Q: The target is the bacterial flagellar secretion chaperone FliS, and the binder is an antibody Fv. Everything said here about binding comes from computed structures and predictions, not from measurements. Residues are numbered sequentially along each chain.

Target: MAFRKKGLASYGEVSIQAGTAYADSVQLIQMLFDGLIDSLSAAEGQVERNEIEAKGQSLSRATRILLGLQGSLDIEKGGEIAANLADLYDYCTRRLMHANLKNDLEAIQEVKRLISEVREAWAQVPELLQQQQVASVG

Starting VH and VL, the first baseline: VH: QVQLQESGPGLVKPSETLSLTCAVSGYSISSGVNWGWIRQPPGKGLEWIGSILHSGSTIYNPSLKSRVTISVDTSKNQFSLKLSSVTAADTAVYYCAGLNSGDLTFSNWGQGTLVTVSS VL: QSVLTQPPSVSAAPGQKVTISCSGSSSNIGILFVSWYQQLPGTAPKRLIYDDDLRPSGIPDRFSGSKSGTSATLGITGLQTGDEADYYCGTFDFKIPNVFGGGTKLEIK

A model of the two together, with the target as the first chain:
Amino acid sequence: MAFRKKGLASYGEVSIQAGTAYADSVQLIQMLFDGLIDSLSAAEGQVERNEIEAKGQSLSRATRILLGLQGSLDIEKGGEIAANLADLYDYCTRRLMHANLKNDLEAIQEVKRLISEVREAWAQVPELLQQQQVASVG
Amino acid sequence: QVQLQESGPGLVKPSETLSLTCAVSGYSISSGVNWGWIRQPPGKGLEWIGSILHSGSTIYNPSLKSRVTISVDTSKNQFSLKLSSVTAADTAVYYCAGLNSGDLTFSNWGQGTLVTVSS
Amino acid sequence: QSVLTQPPSVSAAPGQKVTISCSGSSSNIGILFVSWYQQLPGTAPKRLIYDDDLRPSGIPDRFSGSKSGTSATLGITGLQTGDEADYYCGTFDFKIPNVFGGGTKLEIK
């Protein structure tokens, strides 16, 4: 499944309208992405080592973080971009439920790749905010 | 075995800057761990001051944000807290703590150091 | 006042069970992870529970956590005099990150 880069770039533009409180939210969401990727990486290794109970705990943690990310979306302000992210997070949740039932390493790796693309785009938001703040003042 | 140790002056005059350092041993501070400062006034509860993420970004308690700076010195494997313009209300035990990569709450705590703000 | 509300104190006899509540909101406990900390007199806090209900290595299973809606509960069974301490809930909050409850003093009679 290919990730839509145009949608991710627009995520940063919608968020810039929130001002300084948004800047703190950006870093909090970075922590959630980091936790999600760490949980998926743990589950990946646990499947490879046949550690079924640990894998279940790691995937459960990943799923709860996905729910947190979905809960952080502002559909009213984020419009189509927020709706697309909500759909992506829901898809990832279903894929992780499948991976947990079938010990499907490829499903874990798919979700990790999709989330890594979102995280990479999100990491660019602080630079976008700085550029917008300079342009607004200047 | 990760160990954290706070250090700094135990007495600070009002209006000056409180400056503390947390030495980290048994783990590289530049590895994917987030670091934070928490304080506890005598006989009172815990208050989160702020954190520095492994990316270098900082997040501060909004009630303290205008007075707080947290930074990392990777060459010394330390991170620090500066709290400016202190008053008697800033008297507390100060703890440094770590969050493993992906943790959202603190897992490892230093032993704490009392800082008294008094003339 | 704390974003997370805990009772100021609870008490029980040795061998008994207590629960300590932590009330929050939809922006913290409702969607994110709760931890519980024990602070023995004169010591730093120690994490007893993370991710709502998991125990770090070395924490006995008589300590348990649970969450329902926007409230979390720490349960302690088989109370020992050494359990006399202050207990804090803590969570991640999108509005006020890294928040703690006001603390609950457990007295063993």

Take a mutant with two substitutions, VH Gly102→Ser and VL Phe94→Lys. In the baseline, Gly102 in CDR-H3 makes backbone hydrogen bonds to the target's Asp38 and Arg61, and Phe94 in CDR-L3 packs against the target's Leu32 and Ser72. How does it fare?

A: It ranks level with the baseline, which stays as it is. VH Ser102 loses those backbone hydrogen bonds and only brushes its neighbors. VL Lys94 lies against the target's Asp24 and Ser72, and its side chain hydrogen-bonds to the backbone of Gly71. A plausible reading is that the new polar contacts roughly pay for the lost ones.

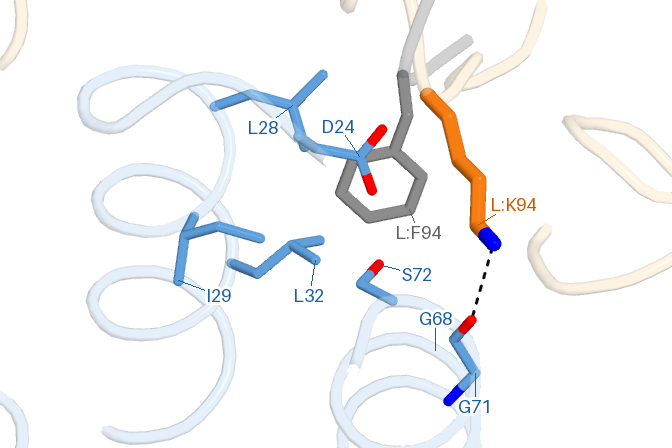
VL Phe94→Lys, with the old side chain in gray, the new one in orange and target residues including Asp24, Leu32, Gly71 and Ser72 in blue. These views use one predicted model apiece and draw its polar contacts as dashes; the description keeps to bonds found in a majority of the models.

Q: Next, VL Phe33→Trp alone. Phe33, in CDR-L1, packs on the target's Arg64 and Ile65.

A: Predicted affinity hardly moves, and Phe33 stays. Trp33 keeps both contacts and reaches the target's Leu32 as well, but the hydrogen bond from VH Ser101 to the target's Asp38 disappears. The wider ring's extra contact may simply be offset by that loss.

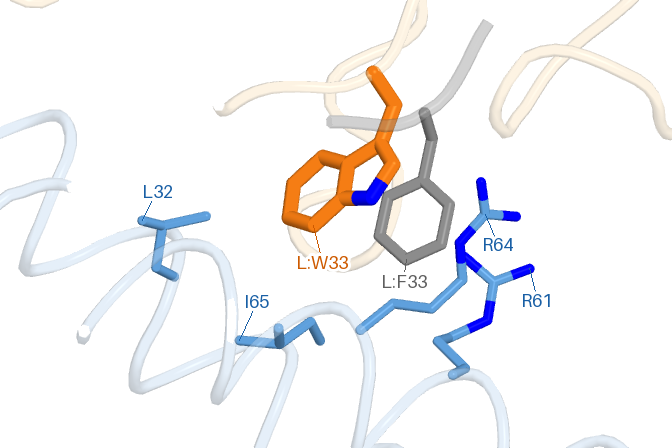
VL Phe33→Trp beside the target's Leu32, Arg61, Arg64 and Ile65.

Q: And VH Leu104→Phe? This CDR-H3 leucine sits against the target's Met31 and Leu32.

A: This mutant ranks better, so Phe104 is carried forward in a new baseline. The ring holds on to Met31 and Leu32 and adds the target's Ile65. With only one substitution made, the predicted gain belongs to it, probably because a larger nonpolar side chain covers more of a nonpolar patch.

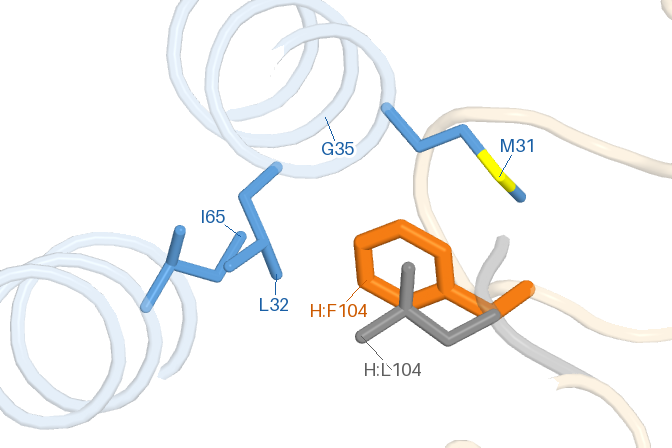
VH Leu104→Phe against the target's Met31, Leu32, Gly35 and Ile65.

Q: On that baseline, consider VL Asp51→Glu with VL Leu54→Glu, both in CDR-L2. Asp51 forms a salt bridge with the target's Arg61, while Leu54 lies near the target's Gln57 with little real contact.

A: By the score the two designs are about equal, and neither substitution is kept. Glu51 preserves the salt bridge, as its matching negative charge would suggest, and Glu54 touches Gln57 as lightly as leucine did. Elsewhere, VH His54 loses its hydrogen bond to the target's Asp34.

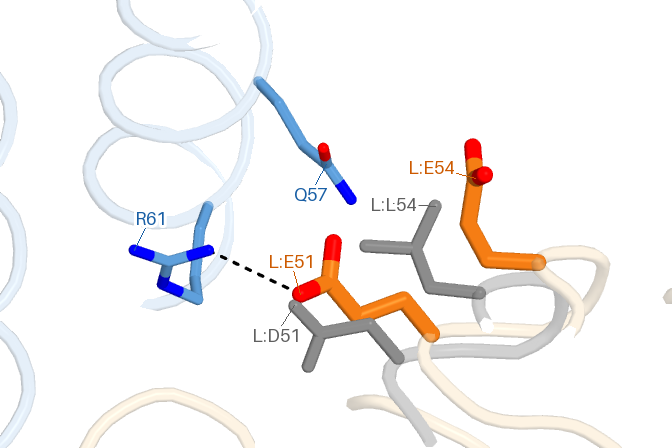
VL Asp51→Glu and VL Leu54→Glu near the target's Gln57 and Arg61.

Q: What about VL Phe92→Trp? Phe92, in CDR-L3, packs on the target's Leu28, Met31 and Leu32.

A: No meaningful change in predicted binding, so Phe92 remains. Trp92 still covers Leu28 and Met31 but no longer Leu32. VL Phe94 picks up Leu28, while VH Ser101 loses its hydrogen bond to the target's Asp38. One aromatic ring seems able to stand in for another here, with small gains and losses around it.

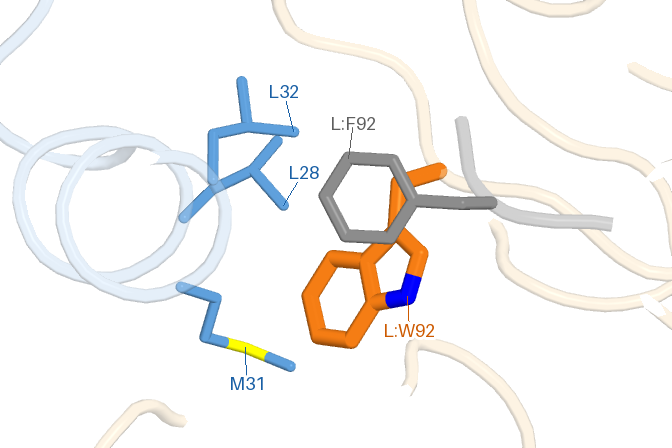
VL Phe92→Trp with the target's Leu28, Met31 and Leu32.

Q: Now three substitutions in VL: Asp51→Leu, Asp93→Glu and Asn98→Thr. Asp51 holds its salt bridge with the target's Arg61. Asp93 and Asn98, in CDR-L3, graze the target's Leu28 and Met31 respectively.

A: This mutant is inferior by the score, and the baseline stands. Leu51 rests on the target's Arg61 and Arg64 but cannot form a salt bridge, Glu93 still only grazes Leu28, and Thr98 has no steady contact. The whole binder also shifts on the target, so other contacts are redrawn. The lost charge pair may contribute, but three changes at once leave the blame unassigned.

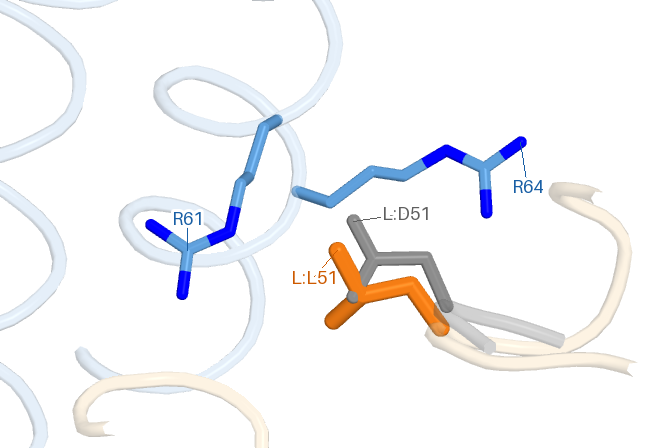
VL Asp51→Leu near the target's Arg61 and Arg64, with the old binder laid onto the new pose.

Q: Then VL Asp93→Glu by itself, from the same baseline, where Asp93 merely grazes the target's Leu28?

A: Predicted binding is weaker, so Asp93 is retained. Glu93 touches Leu28 just as lightly, and VL Phe94 even gains a contact with Leu28. The contacts therefore don't explain the loss. The result does show that this substitution is unfavorable alone, and it may account for part of the triple mutant's deficit.

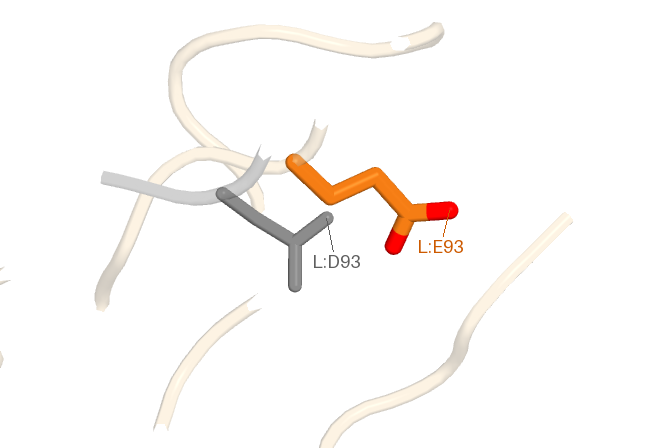
VL Asp93→Glu, with no target residue close enough to be drawn.

Q: Consider VH Gly102→Ala with VL Leu32→Asn. Gly102 now lies loosely against the target's Gly35, Asp38, Ser39 and Arg61, and Leu32, in CDR-L1, makes a backbone hydrogen bond to the target's Arg64.

A: Here the predicted loss is large, and both substitutions are dropped. The model no longer places the binder on the target with any confidence, so there are no new contacts worth reading. Nor can the pair be split: either substitution, or the two together, could be responsible.

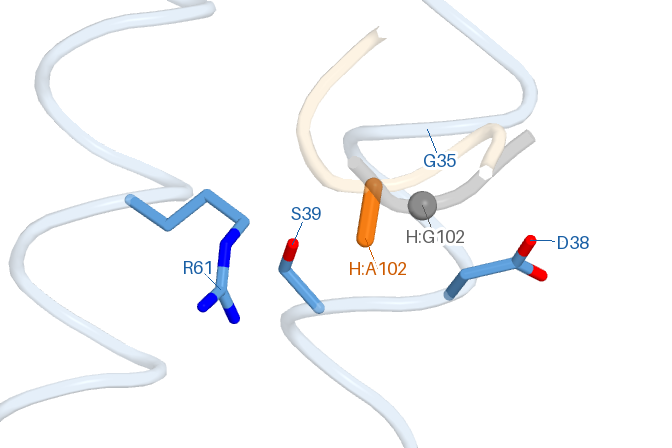
VH Gly102→Ala near the target's Gly35, Asp38, Ser39 and Arg61.

Q: What of VH Val33→Arg and VH Ser57→Gly? Val33, in CDR-H1, has no steady target contact. Ser57, in CDR-H2, skims the target's Gln27 and Gln30.

A: Predicted affinity rises, and the baseline now carries Arg33 and Gly57 alongside Phe104. Arg33 still makes no steady contact with the target, and Gly57 skims only Gln27. Nearby, VH Ile59 gains packing on the target's Asp24. That is too little to explain the improvement, and the credit stays with the pair.

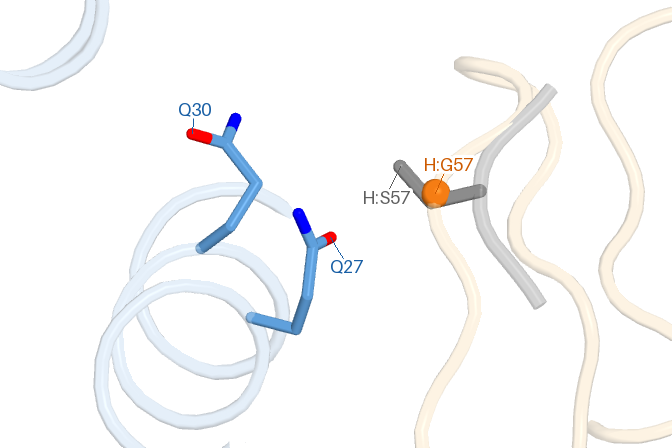
VH Ser57→Gly near the target's Gln27 and Gln30.

Q: With those in place, try VL Asp51→Asn and VL Phe92→Pro. Asp51 still pairs with the target's Arg61, and Phe92 still covers the target's Leu28, Met31 and Leu32.

A: The mutant ranks worse, and the baseline is unchanged. Asn51 stays against Arg61 without the salt bridge, and Pro92 only brushes Met31. In VH, His54 switches its hydrogen bond from the target's Asp34 to Asp38, and Ser55 gains one to Asp34. Losing a negative charge and an aromatic ring could each hurt, but the pair doesn't say which matters more.

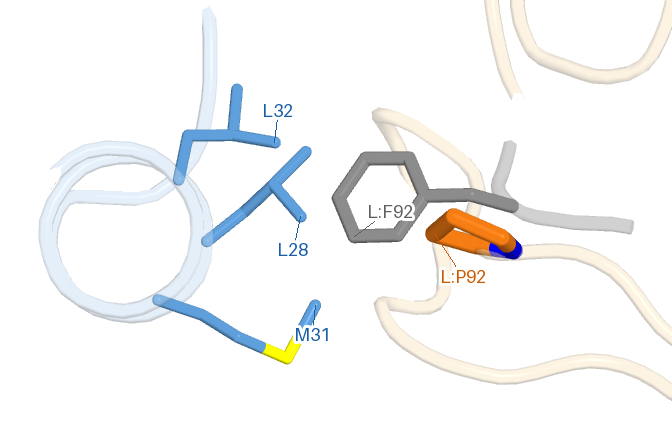
VL Phe92→Pro with the target's Leu28, Met31 and Leu32.

Q: How about VH Ile59→Met with VL Asp51→Tyr? Ile59, in CDR-H2, packs on the target's Asp24, Gln27 and Leu28. Asp51 keeps its salt bridge with Arg61.

A: The two rank about evenly, so neither substitution is adopted. Met59 keeps its contacts and adds Met31, while Tyr51 packs on Arg61 without a salt bridge. VH Phe104 loses Ile65, and VH Ser101 loses its hydrogen bond to Asp38. Added nonpolar contact may be compensating for lost polar ones, which suggests the charge at VL 51 is useful rather than indispensable.

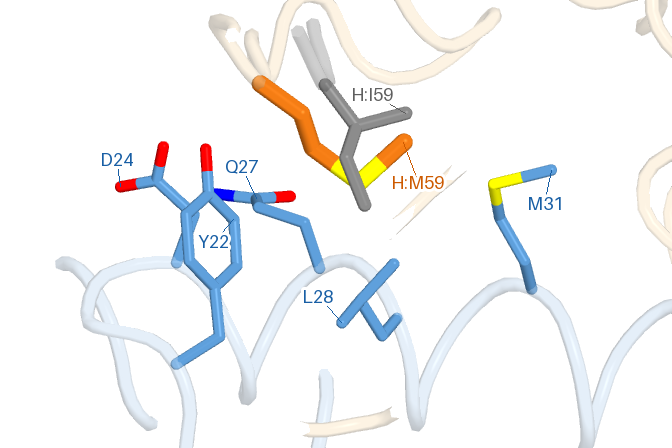
VH Ile59→Met near the target's Tyr22, Asp24, Gln27, Leu28 and Met31.

Q: Next, VL Ile31→Leu and VL Leu32→Phe, neighbors in CDR-L1. Each old residue makes a backbone hydrogen bond to the target's Arg64.

A: Predicted binding is essentially unchanged, and the baseline keeps Ile31 and Leu32. Both hydrogen bonds go. Leu31 is left skimming Arg64, while Phe32 packs on the target's Leu32 and Gly68. The ring's nonpolar contact probably makes up for what the backbone gives away.

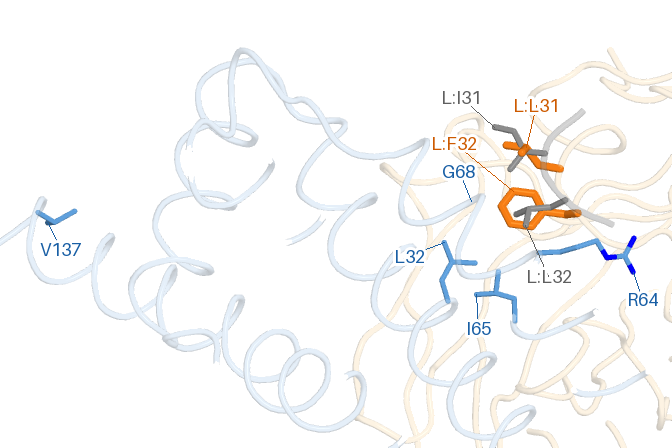
VL Leu32→Phe and VL Ile31→Leu near the target's Leu32, Arg64, Ile65, Gly68 and Val137.

Q: And VL Phe33→Tyr with VL Phe92→Leu? Phe33 now packs on the target's Arg61, Arg64 and Ile65, and Phe92 on Leu28, Met31 and Leu32.

A: A predicted loss, so both phenylalanines stay. Tyr33 gains a hydrogen bond to the target's Ser60 but gives up Ile65, and Leu92 gives up the target's Leu32. Reduced nonpolar contact at both positions is a reasonable explanation, though their shares can't be separated.

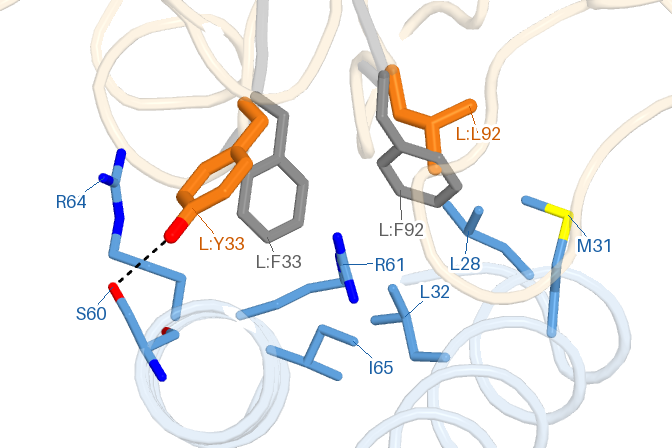
VL Phe33→Tyr and VL Phe92→Leu among target residues including Leu28, Leu32, Ser60, Arg61 and Ile65.

Q: Now VH His54→Lys and VH Gly102→Ser. His54, in CDR-H2, hydrogen-bonds to the target's Asp34, and Gly102 has only loose contacts around the target's Asp38 and Arg61.

A: The mutant is superior by the score, and Lys54 and Ser102 both enter the baseline. Lys54 packs on Asp34 and forms a salt bridge with Asp38, while Ser102 sits as loosely as glycine did. A positive charge facing two acidic residues is the likeliest source of the gain, but the pair is untested apart.

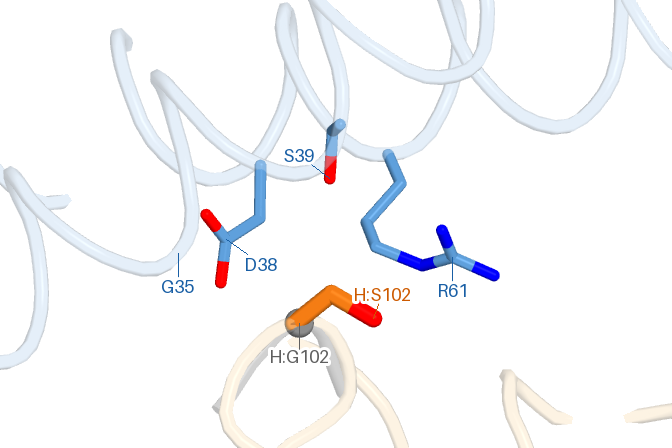
VH Gly102→Ser near the target's Gly35, Asp38, Ser39 and Arg61.

Q: From there, take three VL substitutions: Leu32→Phe, Phe33→Met and Phe94→Lys. Leu32 now only skims the target's Arg64, Ile65 and Gly68. Phe33 packs on Arg61, Arg64 and Ile65, and Phe94 on the target's Leu32, Gly68 and Ser72.

A: It ranks better, and all three substitutions are carried forward. Phe32 packs on the target's Leu32 and Gly68. Met33 keeps both arginines but loses Ile65, and Lys94 trades its packing for a side-chain hydrogen bond to the backbone of Gly71. Perhaps Phe32 takes over nonpolar cover that Phe94 gives up, but the gain belongs to the trio.

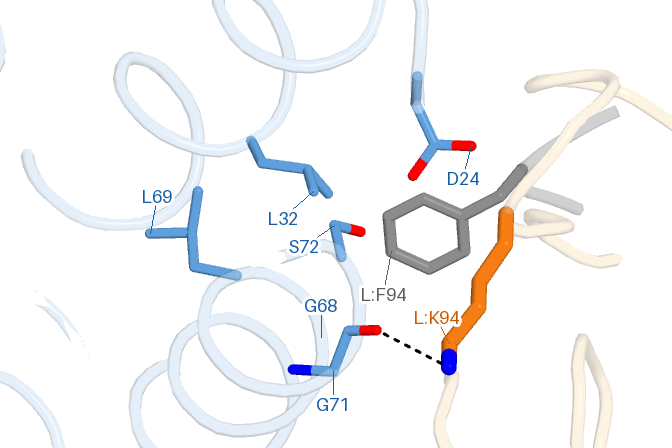
VL Phe94→Lys near the target's Asp24, Leu32, Gly68, Leu69, Gly71 and Ser72.

Q: Which design is the overall best, and what does it carry?

A: This last mutant is, and it ranks far better than the start. It carries VH Val33→Arg, His54→Lys, Ser57→Gly, Gly102→Ser and Leu104→Phe, plus VL Leu32→Phe, Phe33→Met and Phe94→Lys.

Final VH and VL: VH: QVQLQESGPGLVKPSETLSLTCAVSGYSISSGRNWGWIRQPPGKGLEWIGSILKSGGTIYNPSLKSRVTISVDTSKNQFSLKLSSVTAADTAVYYCAGLNSSDFTFSNWGQGTLVTVSS VL: QSVLTQPPSVSAAPGQKVTISCSGSSSNIGIFMVSWYQQLPGTAPKRLIYDDDLRPSGIPDRFSGSKSGTSATLGITGLQTGDEADYYCGTFDKKIPNVFGGGTKLEIK

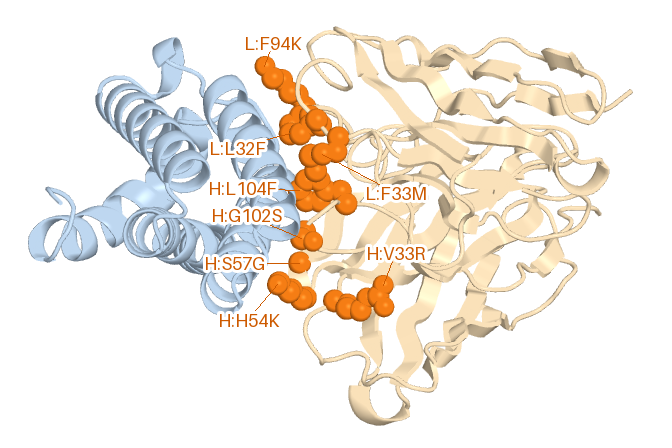
The whole final complex, with the target in pale blue, the binder in pale orange and the side chains that differ from the start as orange spheres.

Q: So what does this target want from a binder?

A: The predictions favor nonpolar side chains over the target's Leu28, Met31, Leu32 and Ile65. Phenylalanine at VH 104 is the clearest case, since it wins alone. VL 92 appears to want an aromatic ring: tryptophan holds level, while proline and leucine appear only in losing pairs. VH 59 suits isoleucine, and methionine is tolerated in a pair.

Around that patch, charge should oppose charge. Lysine at VH 54 suits the target's Asp34 and Asp38, though it arrives with Ser102. VL Asp51 and Asp52 face Arg61 and Arg64. At 51, glutamate and tyrosine hold level in pairs, whereas leucine and asparagine occur only in losing combinations, so an acid is the safer choice, not a proven need.

The VL edge is more flexible. Phenylalanine at 32 and lysine at 94 each appear in both a level mutant and a winning one, so their value may depend on context. At 33, tryptophan is neutral and methionine works within the winning trio.

The predictions advise against glutamate at VL 93, even though no contact explains why, and against combining alanine at VH 102 with asparagine at VL 32. Arg33 and Gly57 in VH are worth keeping together, for reasons the contacts leave open.